Researcher: The target, a DUF1841 family protein from Nitrospinota or possibly one domain of it, is MDFDKESQQRILRVAADKNEGRPTEELDERIARVLELHPEFDSIWEEGDMASIPREINGMIVNPFVHTVLHVIIDRQLQVGDPDYIAAAHTRLTEQGMDSHEALHAIIAIYANLHFAGTRKSTQFDSLDYETQVNSLAYKTE

The starting binder, a nanobody, is QVQLVESGGGLVQAGGSLRLSCAASGSIDDYQIFGWYRQAPGKQRELVAAINYKGNTLYADSVKGRFTLSRDNAKNTVYLQMNSLKPEDTAVYYCNVSYWTSYWGQGTQVTVSS

Where do they meet?

Modeller: Numbering runs sequentially along each chain, without an antibody scheme. The binder's CDR3 loop lies against target Phe3 to Gln8, Asn63, Phe65, Val66 and Arg120. CDR1 reaches target Lys5, and joins CDR2 and the framework along the target stretch from Met50 to Gly59. All structures and binding effects here are computed predictions, not measurements.

Researcher: Is binding predicted to improve with p.Leu58Phe, p.Tyr99Arg and p.Tyr103Arg together?

Modeller: No, it is far worse, with no reliable pose. Originally, binder Leu58 in CDR2 touches target Ile53, while CDR3's Tyr99 and Tyr103 touch target Lys5 and Arg120. Arginines near those positive residues may be repelled, but no single substitution can be blamed. The starting design stays.

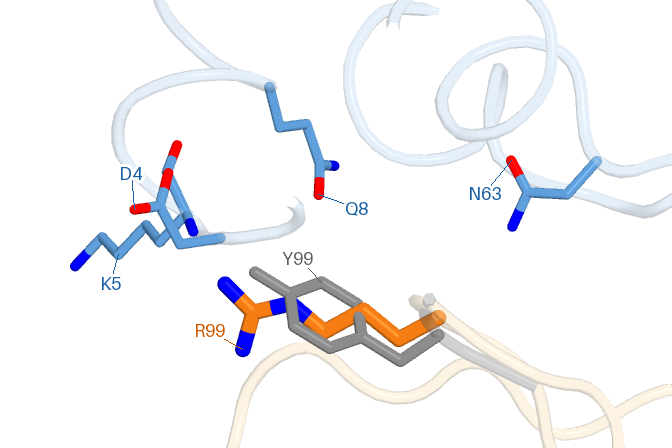
p.Tyr99Arg near target Asp4, Lys5, Gln8 and Asn63, with the old side chain gray, the new orange and target residues blue. Only one of the repeated predictions is pictured each time, with dashes for its possible hydrogen bonds; a bond that most other predictions lack is treated as absent in the text.

Researcher: What does p.Asn56Arg do to the modelled strength of the complex?

Modeller: It strengthens it. In CDR2, Asn56 only grazes target Met50. Arginine lies against Met50, hydrogen-bonds to the target's Glu47 backbone and forms a salt bridge with Asp49, so its reach and charge seem to suit this acidic patch. Binder Tyr31 and Asn52 gain hydrogen bonds to target Lys5 and Asp49 respectively, though Tyr103 loosens from Arg120. This becomes the best design so far.

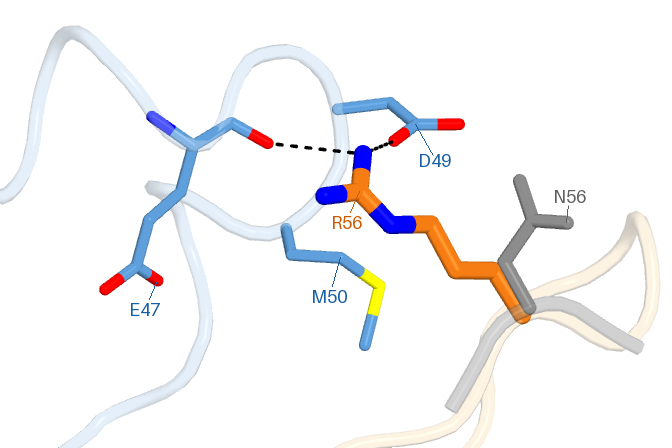
p.Asn56Arg beside target Glu47, Asp49 and Met50.

Researcher: Can a p.Ile33Val variant out-bind that in the predictions?

Modeller: No, it falls short. Ile33, in CDR1, rests on target Ile53, and the smaller valine touches both Ile53 and Met50. Those contacts don't explain the decline. Isoleucine stays.

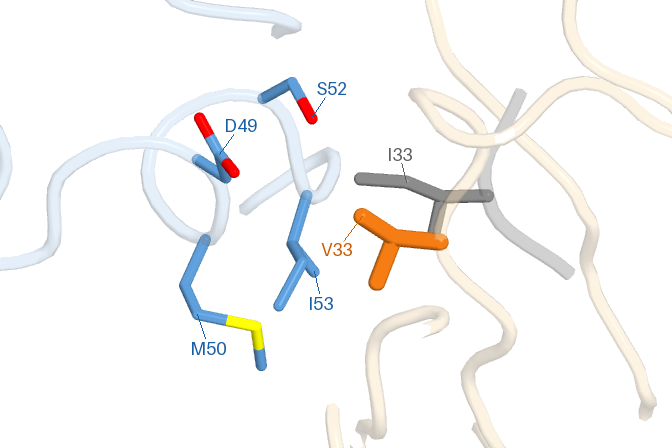
p.Ile33Val among target Asp49, Met50, Ser52 and Ile53.

Researcher: Is the binder expected to bind better with p.Tyr99Phe?

Modeller: No, far worse. Tyr99 now leans on target Gln8 and hydrogen-bonds to it. Phenylalanine keeps only the backbone hydrogen bond to target Asn63, and binder Tyr31 loses its bond to Lys5. The hydroxyl seems to matter in this version of CDR3, which remains unchanged.

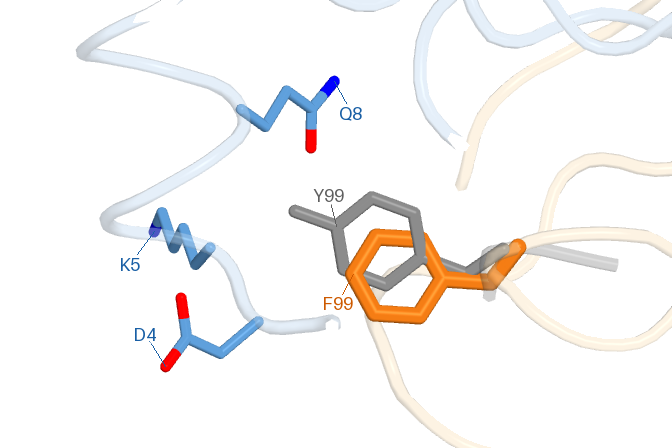
p.Tyr99Phe near target Asp4, Lys5 and Gln8.

Researcher: How does p.Thr101Lys affect predicted strength?

Modeller: It weakens the complex. Thr101, in CDR3, sits against target Thr119, whereas lysine merely brushes Phe116, Thr119 and Arg120. Binder Tyr31 again loses its hydrogen bond. The flexible lysine apparently finds no firm seat, and it is dropped.

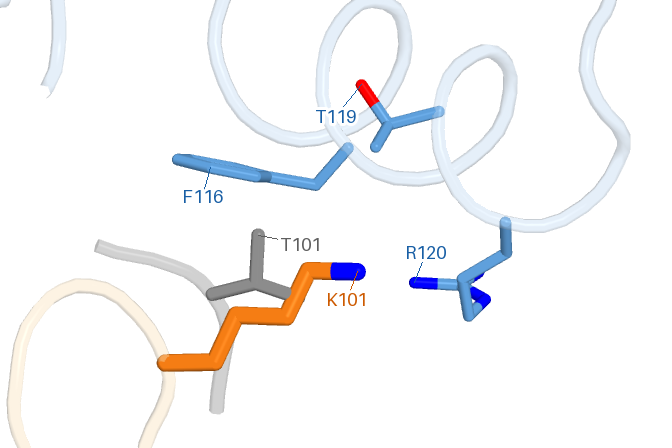
p.Thr101Lys beside target Phe116, Thr119 and Arg120.

Researcher: Can p.Tyr103Phe beat the best design so far?

Modeller: No, it is predicted to fall short. Tyr103 only skims target Arg120, and phenylalanine has no lasting contact. Binder Tyr31 loses its bond to target Lys5, and Arg56 its bonds to Glu47 and Asp49. The hydroxyl may help position the binder indirectly. Tyrosine stays.

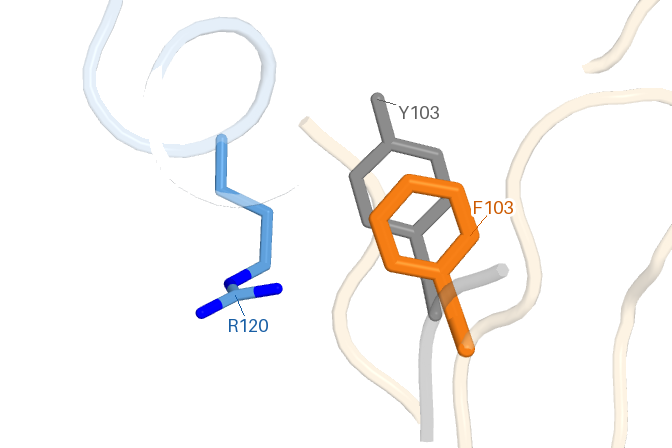
p.Tyr103Phe near target Arg120.

Researcher: Does modelled binding improve with p.Tyr99Phe, p.Trp100Met and p.Thr101Arg together?

Modeller: Yes, it is better. Phe99 gives up the hydrogen bond to target Gln8 but lies against Asp4, Lys5 and Gln8, still holding Asn63 through its backbone. Met100 keeps tryptophan's contacts with target Phe3, Gln8, Phe65 and Val66, losing Asp4, Val69 and a hydrogen bond to the Phe3 backbone. Arg101 settles on target Phe116 instead of Thr119, and binder Tyr31 loses its bond to Lys5.

Phenylalanine did badly alone, so its new neighbours probably change how the loop fits. The credit belongs to the combination, which becomes the best design so far.

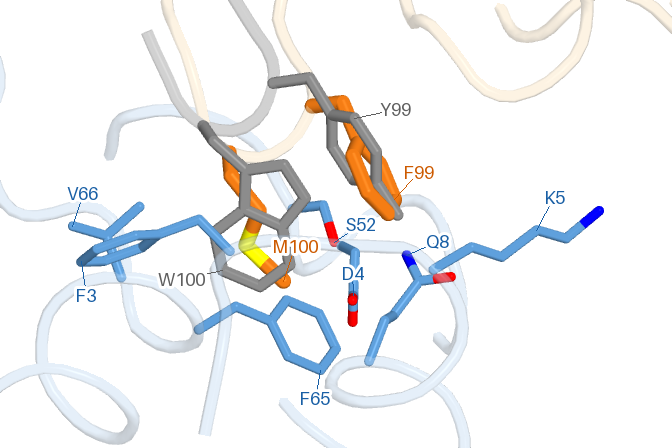
p.Trp100Met and p.Tyr99Phe among target Phe3, Asp4, Lys5, Gln8, Ser52, Phe65 and Val66.

Researcher: What does p.Ile33Ala do to the computed strength?

Modeller: It weakens it severely, leaving no dependable pose. Ile33 now touches target Asp49, Met50 and Ile53. Alanine's lone methyl probably leaves a gap against this largely hydrophobic patch, so isoleucine remains.

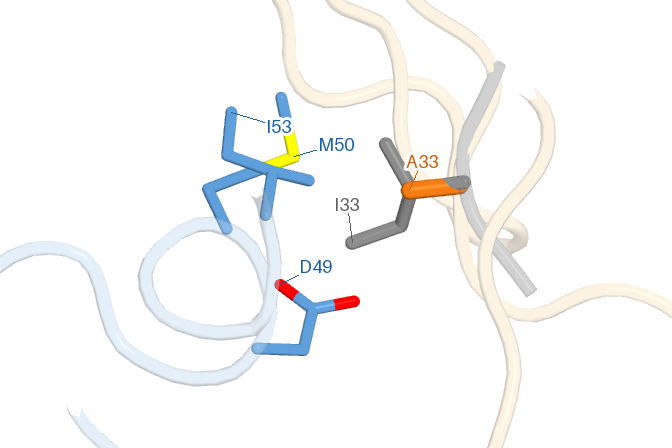
p.Ile33Ala laid onto the earlier design's pose, with target Asp49, Met50 and Ile53.

Researcher: Is a p.Leu58Gly variant predicted to out-bind the best design so far?

Modeller: No, it falls far short and cannot be placed with confidence. Leu58 rests against target Met50 here. Glycine removes that hydrophobic side chain and may also loosen the binder's backbone. Leucine stays.

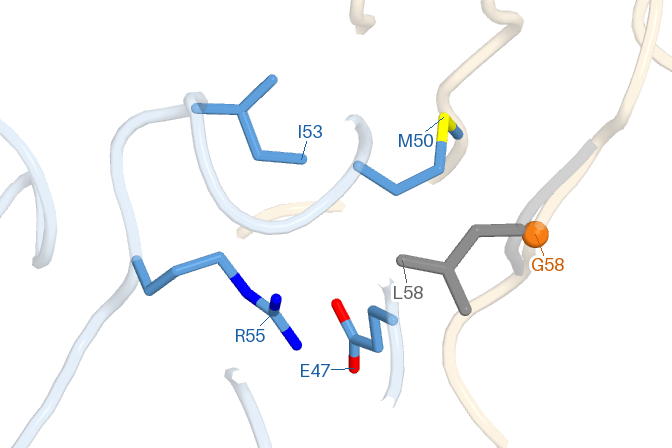
p.Leu58Gly laid onto the earlier design's pose, with target Glu47, Met50, Ile53 and Arg55.

Researcher: Does p.Phe99Arg give better predicted binding?

Modeller: No, far worse, again without a trustworthy pose. The ring that lies along target Asp4, Lys5 and Gln8 gives way to a flexible, positive chain, plausibly unwelcome beside Lys5. That fits the earlier variant containing Arg99. Phenylalanine is kept.

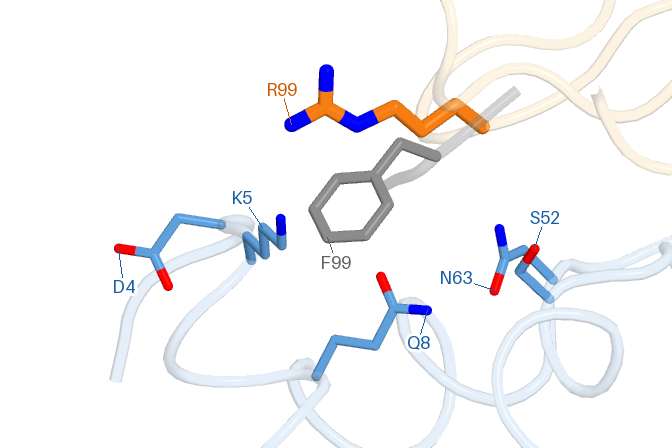
p.Phe99Arg near target Asp4, Lys5, Gln8, Ser52 and Asn63.

Researcher: What effect does p.Arg56Phe have on modelled strength?

Modeller: Nothing notable. Phenylalanine loses arginine's bonds to target Glu47 and Asp49 and only grazes Met50, while binder Asn52 loses its hydrogen bond to Asp49. The contacts don't explain the tie, though exposed polar bonds often add little because water competes for them. Arginine stays.

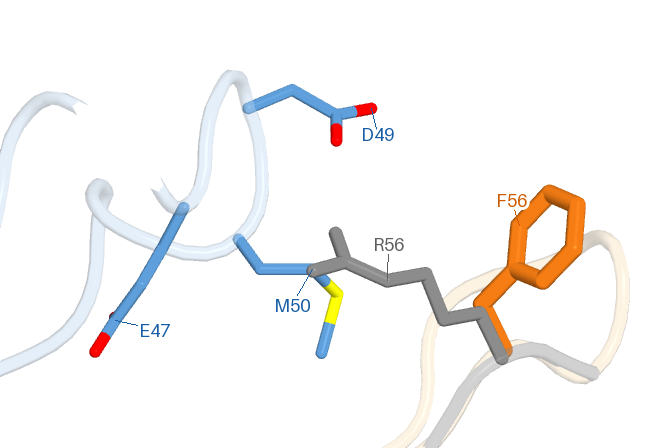
p.Arg56Phe beside target Glu47, Asp49 and Met50.

Researcher: Can the reversion p.Arg56Asn out-bind the best design so far?

Modeller: No, the predictions tie. Asparagine just brushes target Met50, without the salt bridge or backbone hydrogen bond. Arginine helped earlier but appears dispensable with the changed CDR3. It is still carried forward.

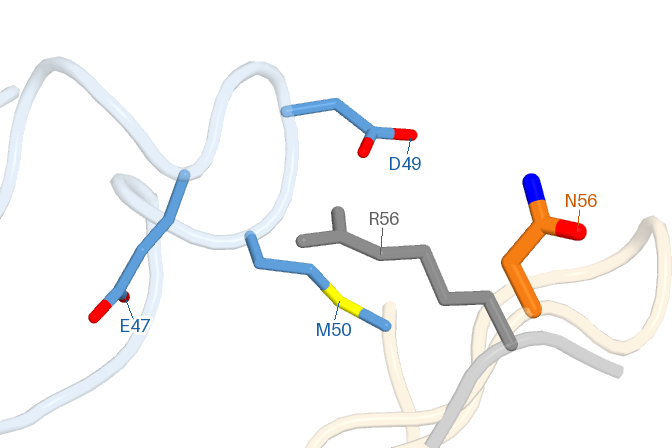
p.Arg56Asn beside target Glu47, Asp49 and Met50.

Researcher: Is binding expected to improve with p.Tyr31Asp?

Modeller: Yes, it is better. Tyr31, in CDR1, simply leans on target Lys5. Aspartate keeps that contact and adds a salt bridge, so complementary charge is the likely reason. Binder Leu58 also gains contact with target Glu47. This is now the best design so far.

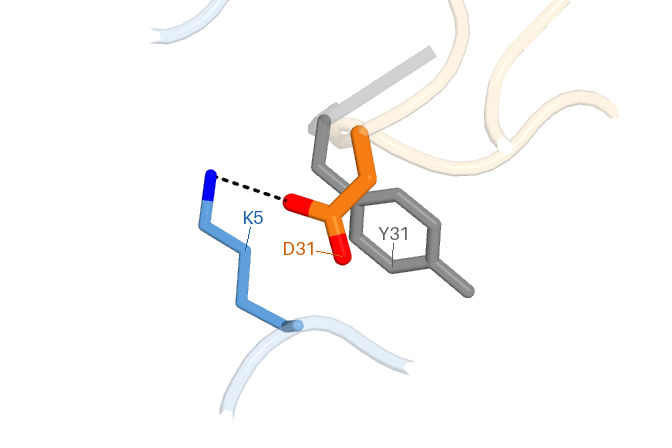
p.Tyr31Asp beside target Lys5.

Researcher: What does p.Phe99Tyr do to the predicted complex?

Modeller: It weakens it. Tyrosine keeps the backbone bond to target Asn63 and hydrogen-bonds to the backbone at Asp4 and Lys5, but loses the ring's close fit against Asp4, Lys5 and Gln8. Beside binder Met100 and Arg101, that fit seems worth more than added hydrogen bonds. Phenylalanine remains.

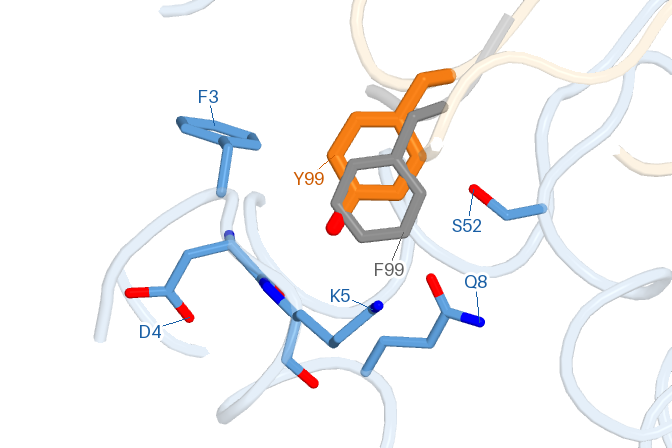
p.Phe99Tyr among target Phe3, Asp4, Lys5, Gln8 and Ser52.

Researcher: Can a p.Ile33Tyr variant come out ahead?

Modeller: No, its predicted binding falls far short, with no credible pose. Ile33 nestles against target Met50 and Ile53, where tyrosine is probably too bulky. With the alanine result, that suggests a narrow size range. Isoleucine stays.

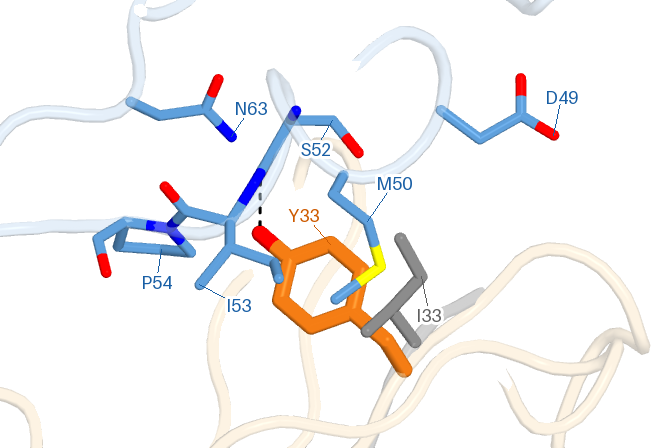
p.Ile33Tyr among target Asp49, Met50, Ser52, Ile53, Pro54 and Asn63.

Researcher: Does the binder bind better in the model with p.Ile51Val?

Modeller: No, about the same. Either side chain at this CDR2 position only skims target Met50, so losing a methyl presumably changes little. The substitution is not adopted.

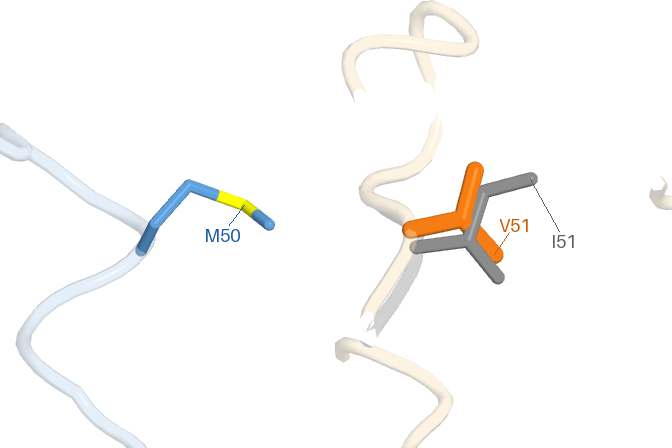
p.Ile51Val near target Met50.

Researcher: What do p.Asp31Glu, p.Phe99His and p.Tyr103Glu together do to computed strength?

Modeller: They weaken it. Glu31 touches target Lys5 without the salt bridge, and His99 retains only the backbone bond to Asn63. Neither residue at binder position 103 has a lasting contact. Binder Arg101 gains contact with target Arg120, while binder Arg45 leaves Ile61. The losses around Lys5 are plausible causes, but the effects can't be separated. None is kept.

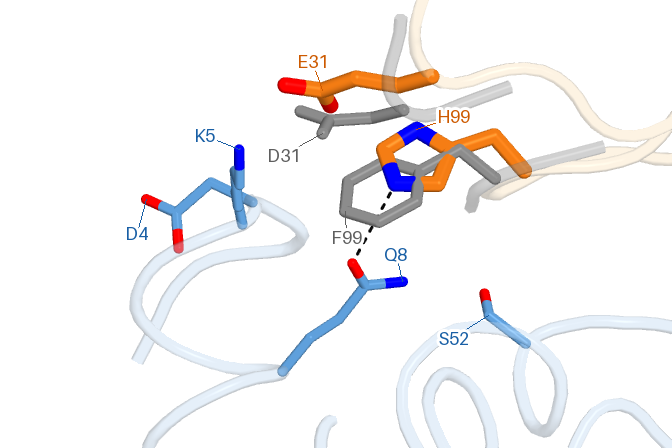
p.Phe99His and p.Asp31Glu near target Asp4, Lys5, Gln8 and Ser52.

Researcher: Can a variant with p.Asp29Thr, p.Ile33Val and p.Leu58Ile out-bind the best design so far?

Modeller: No, it is predicted to tie. CDR1 position 29 has no stable contact either way, Val33 keeps target Met50 and Ile53, and Ile58 touches Met50 instead of Glu47. Binder Tyr37 and Ser98 gain contacts with target Ile53 and Pro54 respectively, while binder Arg45, Leu47 and Trp104 lose theirs with Ile61, Arg55 and Pro54. Gains and losses may cancel, so this doesn't show that valine alone is harmless. The set is not adopted.

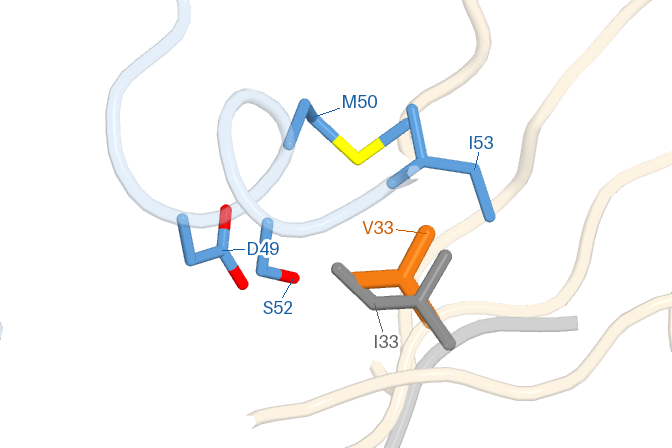
p.Ile33Val among target Asp49, Met50, Ser52 and Ile53.

Researcher: Which design is best overall?

Modeller: The one carrying p.Tyr31Asp, p.Asn56Arg, p.Tyr99Phe, p.Trp100Met and p.Thr101Arg. It is predicted to bind far better than the start, with moderate confidence in the interface. Its sequence is QVQLVESGGGLVQAGGSLRLSCAASGSIDDDQIFGWYRQAPGKQRELVAAINYKGRTLYADSVKGRFTLSRDNAKNTVYLQMNSLKPEDTAVYYCNVSFMRSYWGQGTQVTVSS

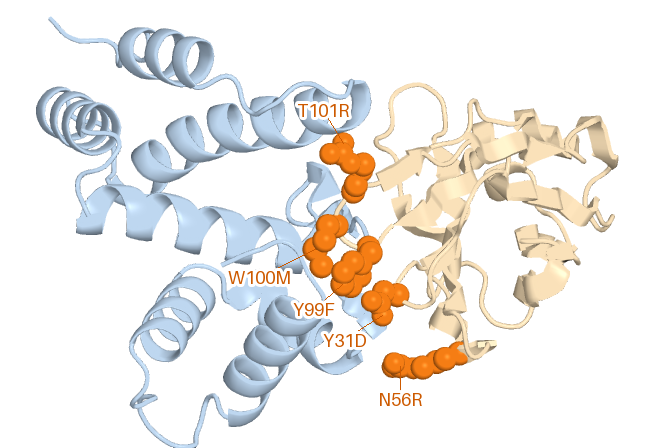
The whole final complex, with the target pale blue, the binder pale orange and side chains that differ from the start as orange spheres.

Researcher: What does this target want from a binder?

Modeller: The predictions favor aspartate at binder position 31, paired with target Lys5, and medium-sized aliphatic side chains at 33 and 58, especially Ile33 against target Met50 and Ile53. In CDR3 they favor a combination: Phe99 along target Asp4, Lys5 and Gln8, Met100 against Phe3, Phe65 and Val66, and Arg101 hydrogen-bonding to Thr119 and the Phe116 backbone.

Binder Arg56 complements target Asp49 but becomes optional. Framework residues Tyr37, Gln44, Arg45, Leu47 and Trp104 line the target between Ile53 and Ile61, though none is varied.

The predictions disfavor alanine or tyrosine at binder position 33, glycine at 58 and arginine at 99. They also disfavor lysine at 101 and phenylalanine at 103, at least in the earlier CDR3. Choose position 99 together with its neighbours: tyrosine is favored beside Trp100 and Thr101, and phenylalanine beside Met100 and Arg101.